The starting design is a 122-residue nanobody that sits against the hydrogenase maturation factor HypA, using chiefly its CDR2 and CDR3 loops. All structures and outcomes here are computed, and none rests on a binding measurement. Residues are numbered sequentially along each chain, not by an antibody scheme.

Target: MHELSVASDLLELVQAELKGQEVQVESIHLKLGVLAGVVKEALEFSFEVVTQRTELAGAKLLIEDVPLGIYCLNCKAEKVLEGVQSLRCPECGQLSGDIRQGKELELVTLAVRDLERQEVYG

Starting design: QVQLQESGGGLVQAGGSLRLSCAVSGSTVIFILKDWYRQAPGKQRELVASLIGGIPTDYADSVKGRFTITRDNAKNTVYLQMNSLKPEDTAVYYCHALELRLLRFRSEDSYWGQGTQVTVSS

Predicted complex (target, then binder):
Amino acid sequence: MHELSVASDLLELVQAELKGQEVQVESIHLKLGVLAGVVKEALEFSFEVVTQRTELAGAKLLIEDVPLGIYCLNCKAEKVLEGVQSLRCPECGQLSGDIRQGKELELVTLAVRDLERQEVYG
Amino acid sequence: QVQLQESGGGLVQAGGSLRLSCAVSGSTVIFILKDWYRQAPGKQRELVASLIGGIPTDYADSVKGRFTITRDNAKNTVYLQMNSLKPEDTAVYYCHALELRLLRFRSEDSYWGQGTQVTVSS
Repeated sequence: MHELSVASDLLELVQAELKGQEVQVESIHLKLGVLAGVVKEALEFSFEVVTQRTELAGAKLLIEDVPLGIYCLNCKAEKVLEGVQSLRCPECGQLSGDIRQGKELELVTLAVRDLERQEVYG
Repeated sequence: QVQLQESGGGLVQAGGSLRLSCAVSGSTVIFILKDWYRQAPGKQRELVASLIGGIPTDYADSVKGRFTITRDNAKNTVYLQMNSLKPEDTAVYYCHALELRLLRFRSEDSYWGQGTQVTVSS
């Protein structure tokens, strides 16, 4: 399953990022480009499944959708598109293969909470 | 090692047809975009047809109605059916694909074939 595989890879990435730290992950901010072909709700469910027996159980997956964007050479500007059915500039109609956004599958940030505080002697 | 190999080019009379093939080898990687480009001598490379996520498909105005992009997932192959060919279609045709990866900072992972020559005589 595509979303299950993505969720597993995300779990591994977060675990690597937090290597050895004694924190509880409260939320995970992920950018999800429209071209990634990932269904948001399915990814959220898959992530809950893969994390339920790990230190990440209960962490919220916060998904930021990123629309398709191209660079239009004729307009000399980036253009955000309203879907994925066309690579045409919405202003001038020029076809562009220069994709500037919408292909993301990216871990952006983690919000964490300390599990236990210890006094540090200076 | 992902490799894209074009085939099916050649010399054809105006009004004729050719079918280009782009075979993908050496990888189990999921591609989110598969395209055909062409480049005539002394001109910039131009996008001819695009297949996004297995869904139809945008075409350059100069080829609309004459060219059709399709795929055969079982053979991991993308085709460009070119009908009613004109001398101005003479160019090297390139296959291009864009790979999905889960990364903290997305780098573009695109692959190009070596190209196949199409020559249309009057």

In CDR2, I52 packs against target V84 and L87, while D58 hydrogen-bonds to target S86 and the L87 backbone and forms a salt bridge with R88. In CDR3, L102 lies against target D9, L10, L105 and E106, L100 touches target L105, and L98 and E108 meet target K103. From CDR1, I32 rests on target L35.

The first variant, L102F, is predicted to bind about as well as the starting design. The ring keeps target D9, L10 and L105, gives up E106 and reaches V6, L13 and L30. This largely nonpolar patch seems to accept either side chain, with no benefit from extra bulk. Leucine stays.

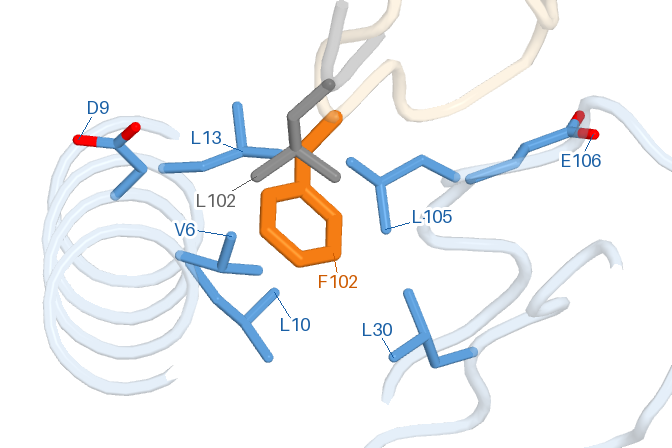
L102F beside target V6, D9, L10, L13 and L105, with the old side chain gray, the new one orange and target residues blue, as in all the close-ups. In every panel, a dashed line is a polar contact in that particular model; a bond that most other predictions lack is treated as absent in the text.

With L100R and F105L together, the modelled hold on the target is looser. Binder L100 had packed on target L105, whereas binder F105 had no steady partner. The variant cannot be placed reliably, so its contacts are unknown and neither change can be singled out.

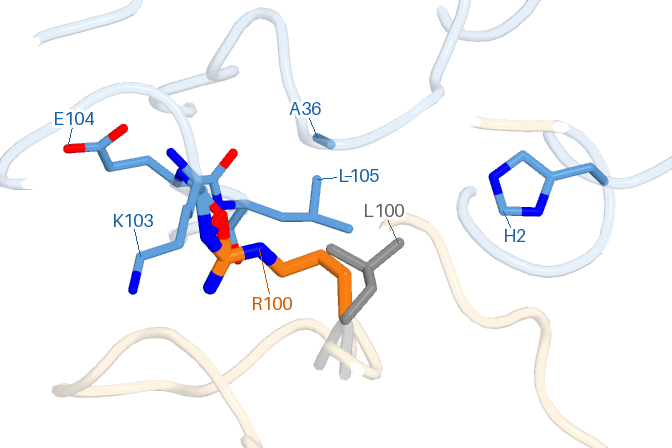
L100R with target H2, A36, K103 and L105.

For the binder carrying I32N, predicted association is favored over the best design so far. Isoleucine only packed against target L35; asparagine hydrogen-bonds to its backbone, and binder L100 now packs on L35. A polar group suited to the main chain probably serves better here than nonpolar bulk. I32N is carried forward.

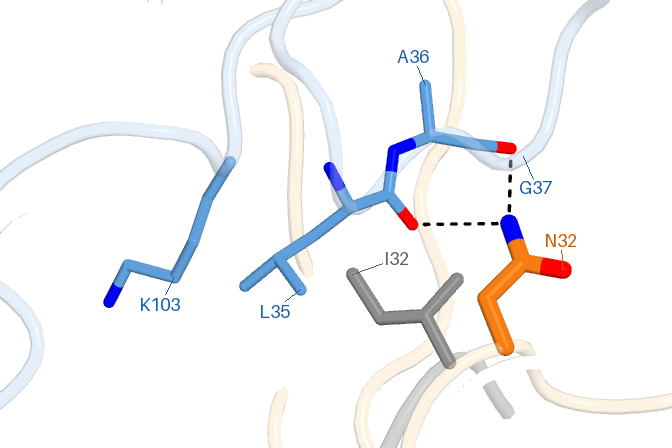
I32N with target L35, A36 and G37.

F105L on its own decreases the computed affinity. The binder's phenylalanine only grazes target E106, and the leucine variant has no dependable pose. So faint a contact does not explain the loss.

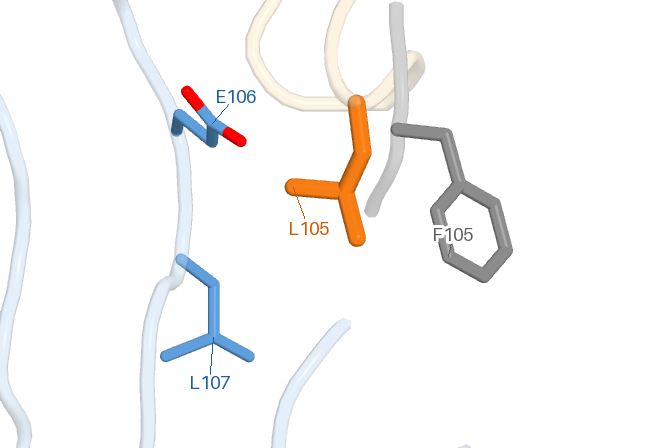
F105L with target E106 and L107.

Carrying T57A and S107I, the binder is expected to attach less firmly. Its T57 had packed on target Q85 and S86, and its S107 had hydrogen-bonded to the backbone of target K103 and L105. Both changes remove a hydroxyl, and isoleucine cannot make those side-chain bonds, but the pose is too uncertain to show which loss matters.

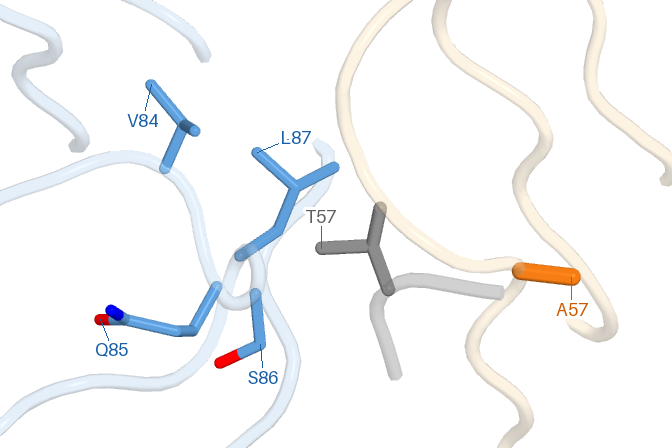
T57A with target V84, Q85, S86 and L87.

The variant with D58Y and L100I is predicted to bind far worse than the best design so far. Tyrosine removes the charge that paired with target R88, while isoleucine moves the branch point of a side chain fitted against target L35, A36 and K103. Either could be costly, and no reliable pose emerges.

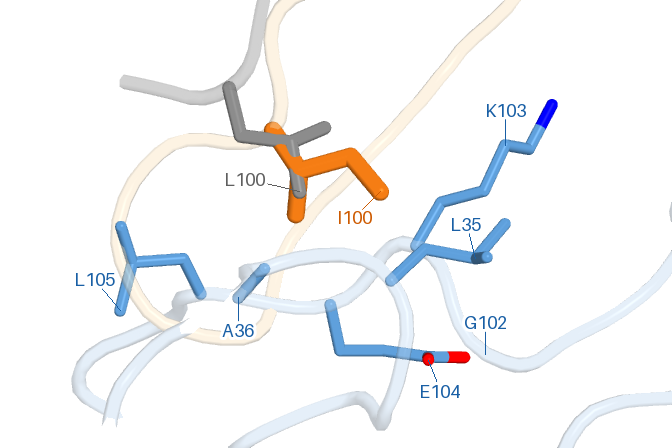
L100I, with the variant laid onto the earlier design's pose, beside target L35, A36 and K103.

When L100R is made alone, the modelled hold is much looser, and the binder's position becomes uncertain. The leucine had covered target L35, A36 and K103. A long, positive side chain is plausibly a poor match for nonpolar surface next to a lysine.

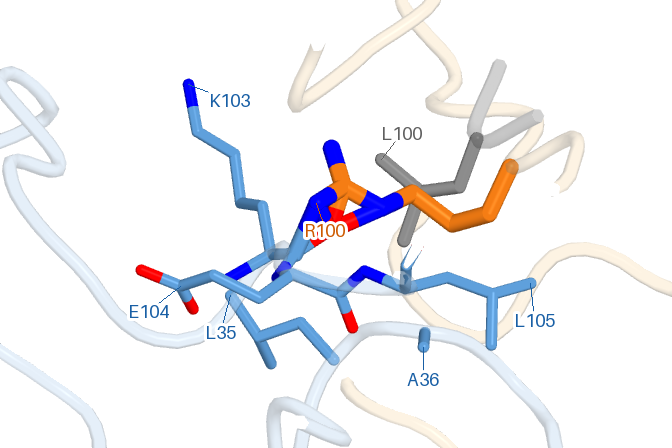
L100R with target L35, A36, K103 and L105.

With I52P, predicted association is disfavored. Isoleucine spans target L35 and V84, but proline reaches only V84, and binder T57 loses target S86 as D58 comes to pack on it. The shorter reach, and perhaps proline's constraint on the loop, may account for the decline.

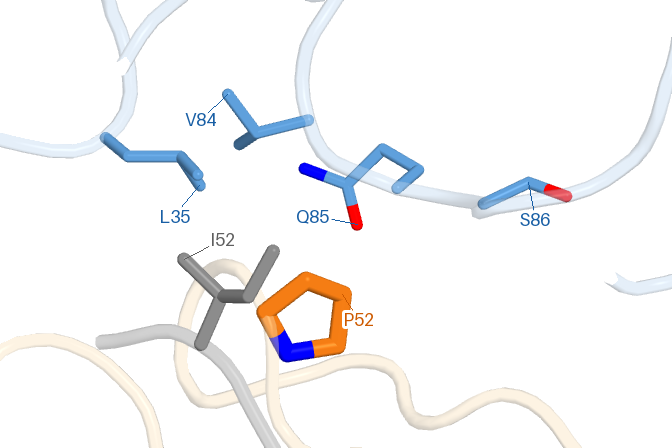
I52P with target L35, V84, Q85 and S86.

Together, Y59G and L100M decrease the computed affinity. Binder Y59 bonds to target R88 through its backbone, which glycine retains but makes more flexible. Methionine replaces the branched leucine against target L35, A36 and K103. Without a trustworthy pose, the cause stays open.

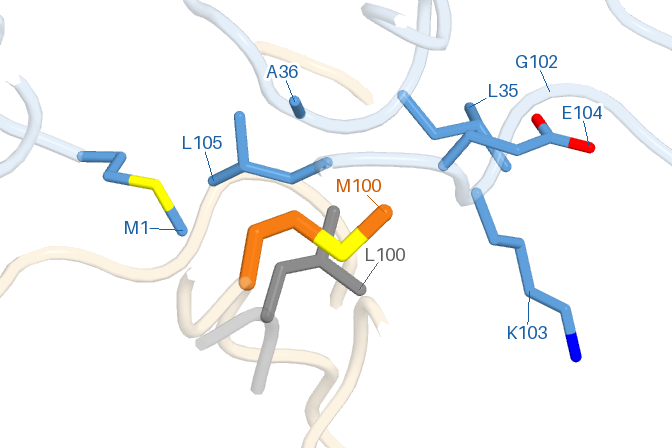
L100M with target L35, A36 and K103.

Carrying P56F and R106G, the binder is expected to attach much more firmly. Neither original residue had a steady contact. F56 now lies on target V84 and Q85, and G106 brushes target L105 and E106. Binder I52 shifts from target L35 toward S86 and L87, while T57 loses its contacts. The aromatic packing is an attractive explanation, though glycine may also let CDR3 settle differently. Both changes are kept.

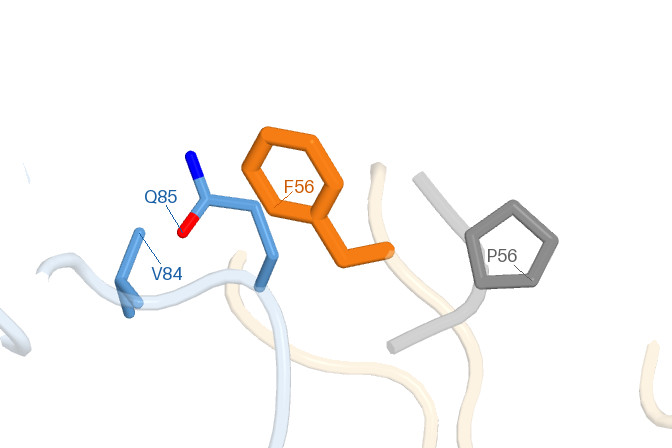
P56F with target V84 and Q85.

The variant with D58F and E108G is judged far worse in predicted binding. It removes the salt bridges to target R88 and K103, along with the aspartate's hydrogen bonds to target S86 and L87. These losses could explain the result, but the pair cannot be separated and the pose is unreliable.

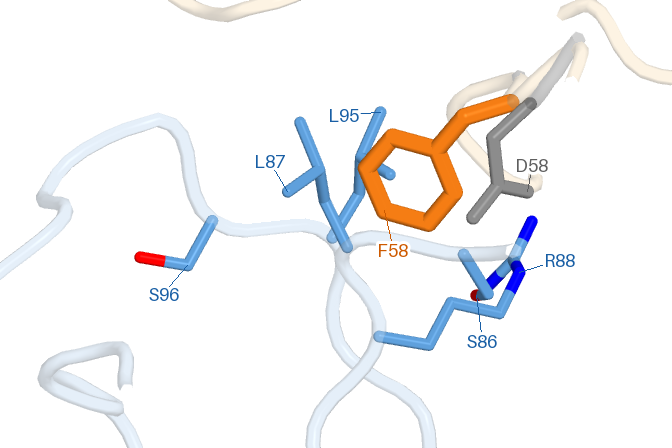
D58F, with the variant laid onto the earlier design's pose, beside target S86, L87, R88 and L95.

S50Y loosens the modelled hold. Serine scarcely reached target L87, whereas tyrosine bonds to the backbone of target Q85 and L87 and packs on S86, L87 and L95. However, binder I52 and D58 both lose S86, including the aspartate's hydrogen bond. The ring appears to gain its contacts by displacing better ones.

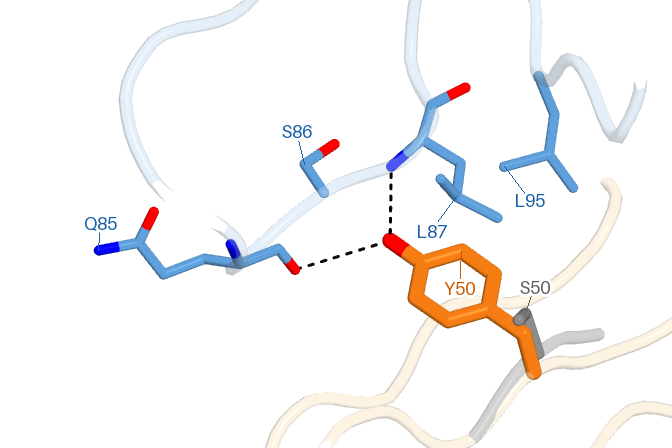
S50Y with target Q85, S86, L87 and L95.

For the binder carrying I52T and L102F, predicted association is strongly disfavored. Threonine keeps target V84 but loses S86 and L87, and binder D58 loses its bond to the L87 backbone. F102 trades target D9 for V6. Since L102F was neutral earlier, suspicion falls on the smaller, more polar residue at 52, although the background has since changed.

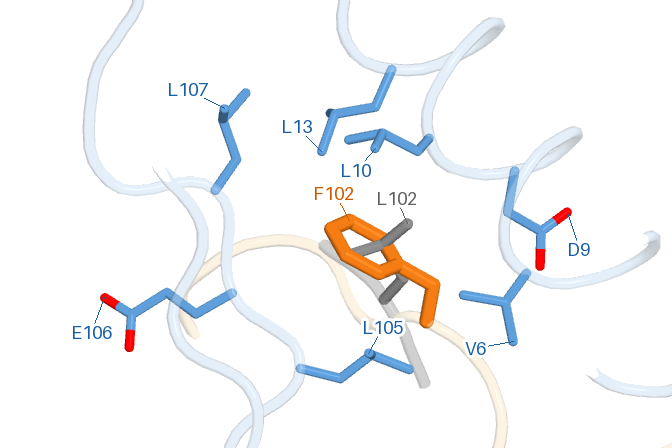
L102F with target V6, D9, L10, L105 and E106.

G53L with E108A greatly increases the computed affinity. Where glycine had no steady contact, L53 packs on target L35, G37 and V84, linking two parts of the site. A108 still touches target K103, but without a salt bridge, so that charge pair is dispensable in this setting. The new nonpolar packing is the likelier source of the gain, though neither change is tested alone. Both are carried forward.

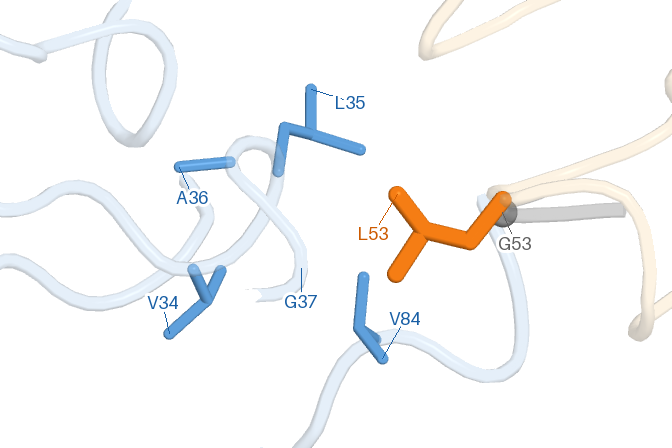
G53L with target L35, G37 and V84.

Carrying L100R on this new background, the binder is expected to attach less firmly. Arginine hydrogen-bonds to target H2 and packs on A36 and L105, but leaves L35 and K103. Binder D58, L102 and A108 also lose some packing. The hydrogen bond apparently cannot repay the loss of leucine's fit.

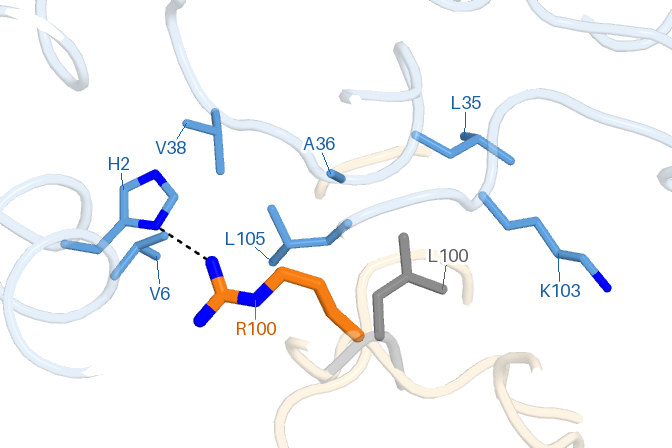
L100R with target H2, L35, A36, K103 and L105.

The variant with L98G and L102E is predicted to bind far worse than the best design so far. Glycine abandons target K103. Glutamate only skims target L105, where leucine had also covered D9, L10, L13 and E106. A carboxylate probably suits neither the leucines nor the acids around it, although L98G may share the cost. New hydrogen bonds from binder N32 and R101 do not compensate.

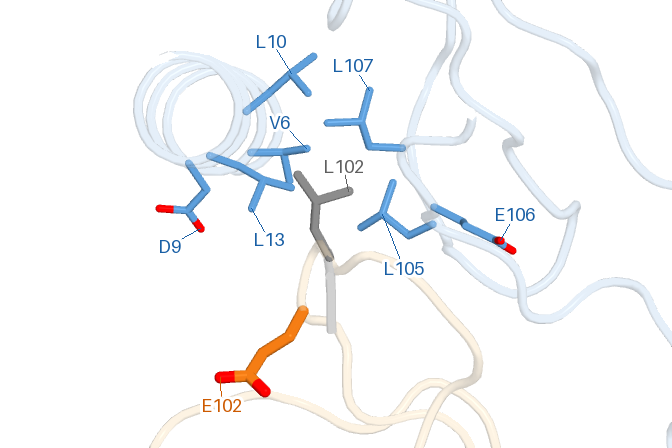
L102E with target D9, L10, L13, L105 and E106.

With F56T and D58Q, the modelled hold is looser. Threonine keeps target Q85 but loses V84. Glutamine still hydrogen-bonds to target S86 and the L87 backbone, and adds a bond to the Q85 backbone, yet it loses R88 and L95. Hydrogen bonds alone seem unable to replace the combined charge pairing and packing.

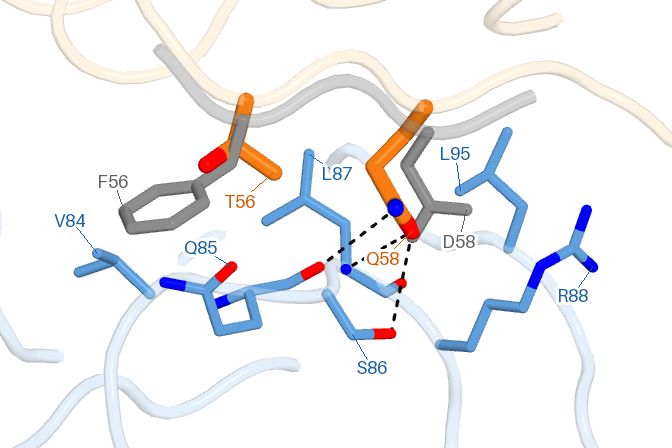
D58Q and F56T with target V84, Q85, S86, L87 and R88.

The best design overall carries I32N, G53L, P56F, R106G and E108A. It is predicted to bind far better than the start, with a confidently modelled interface in which the unchanged binder R104 also forms a salt bridge with target E17 and bonds to the backbone of target L107 and V108.

Final design: QVQLQESGGGLVQAGGSLRLSCAVSGSTVIFNLKDWYRQAPGKQRELVASLILGIFTDYADSVKGRFTITRDNAKNTVYLQMNSLKPEDTAVYYCHALELRLLRFGSADSYWGQGTQVTVSS

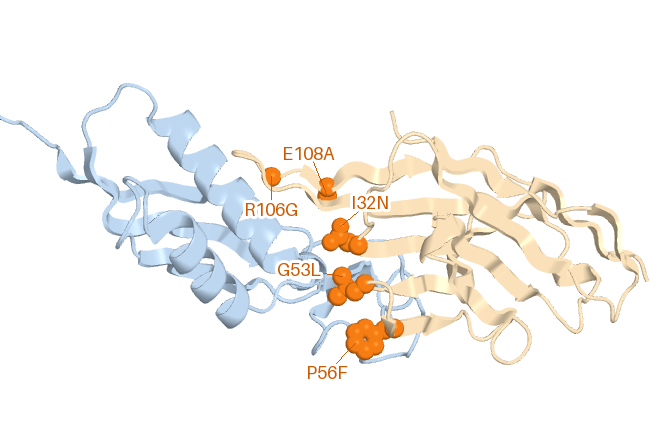
The final complex, with the target pale blue, the binder pale orange and the side chains that differ from the start shown as orange spheres.

Against this target, the predictions favor nonpolar coverage of L35, V84 and L87, supplied by binder I52, L53 and F56, with asparagine at 32 bonding to the target's L35 backbone. They favor keeping aspartate at 58 for target S86, L87 and R88: every variant replacing it fares worse, though each has a second change. In CDR3, they favor leucine at 100 against target L35, A36 and K103, leucine or possibly phenylalanine at 102 between helix and strand, and phenylalanine over leucine at 105. Small residues at binder 106 and 108 belong to the best combination.

The predictions argue against arginine at binder 100, proline at 52 and a tyrosine at 50 that disturbs its neighbors. Paired changes also caution against an acid at 102 and threonine at 52. Added contacts appear most useful when they cover free target surface and leave the bonds around D58 intact.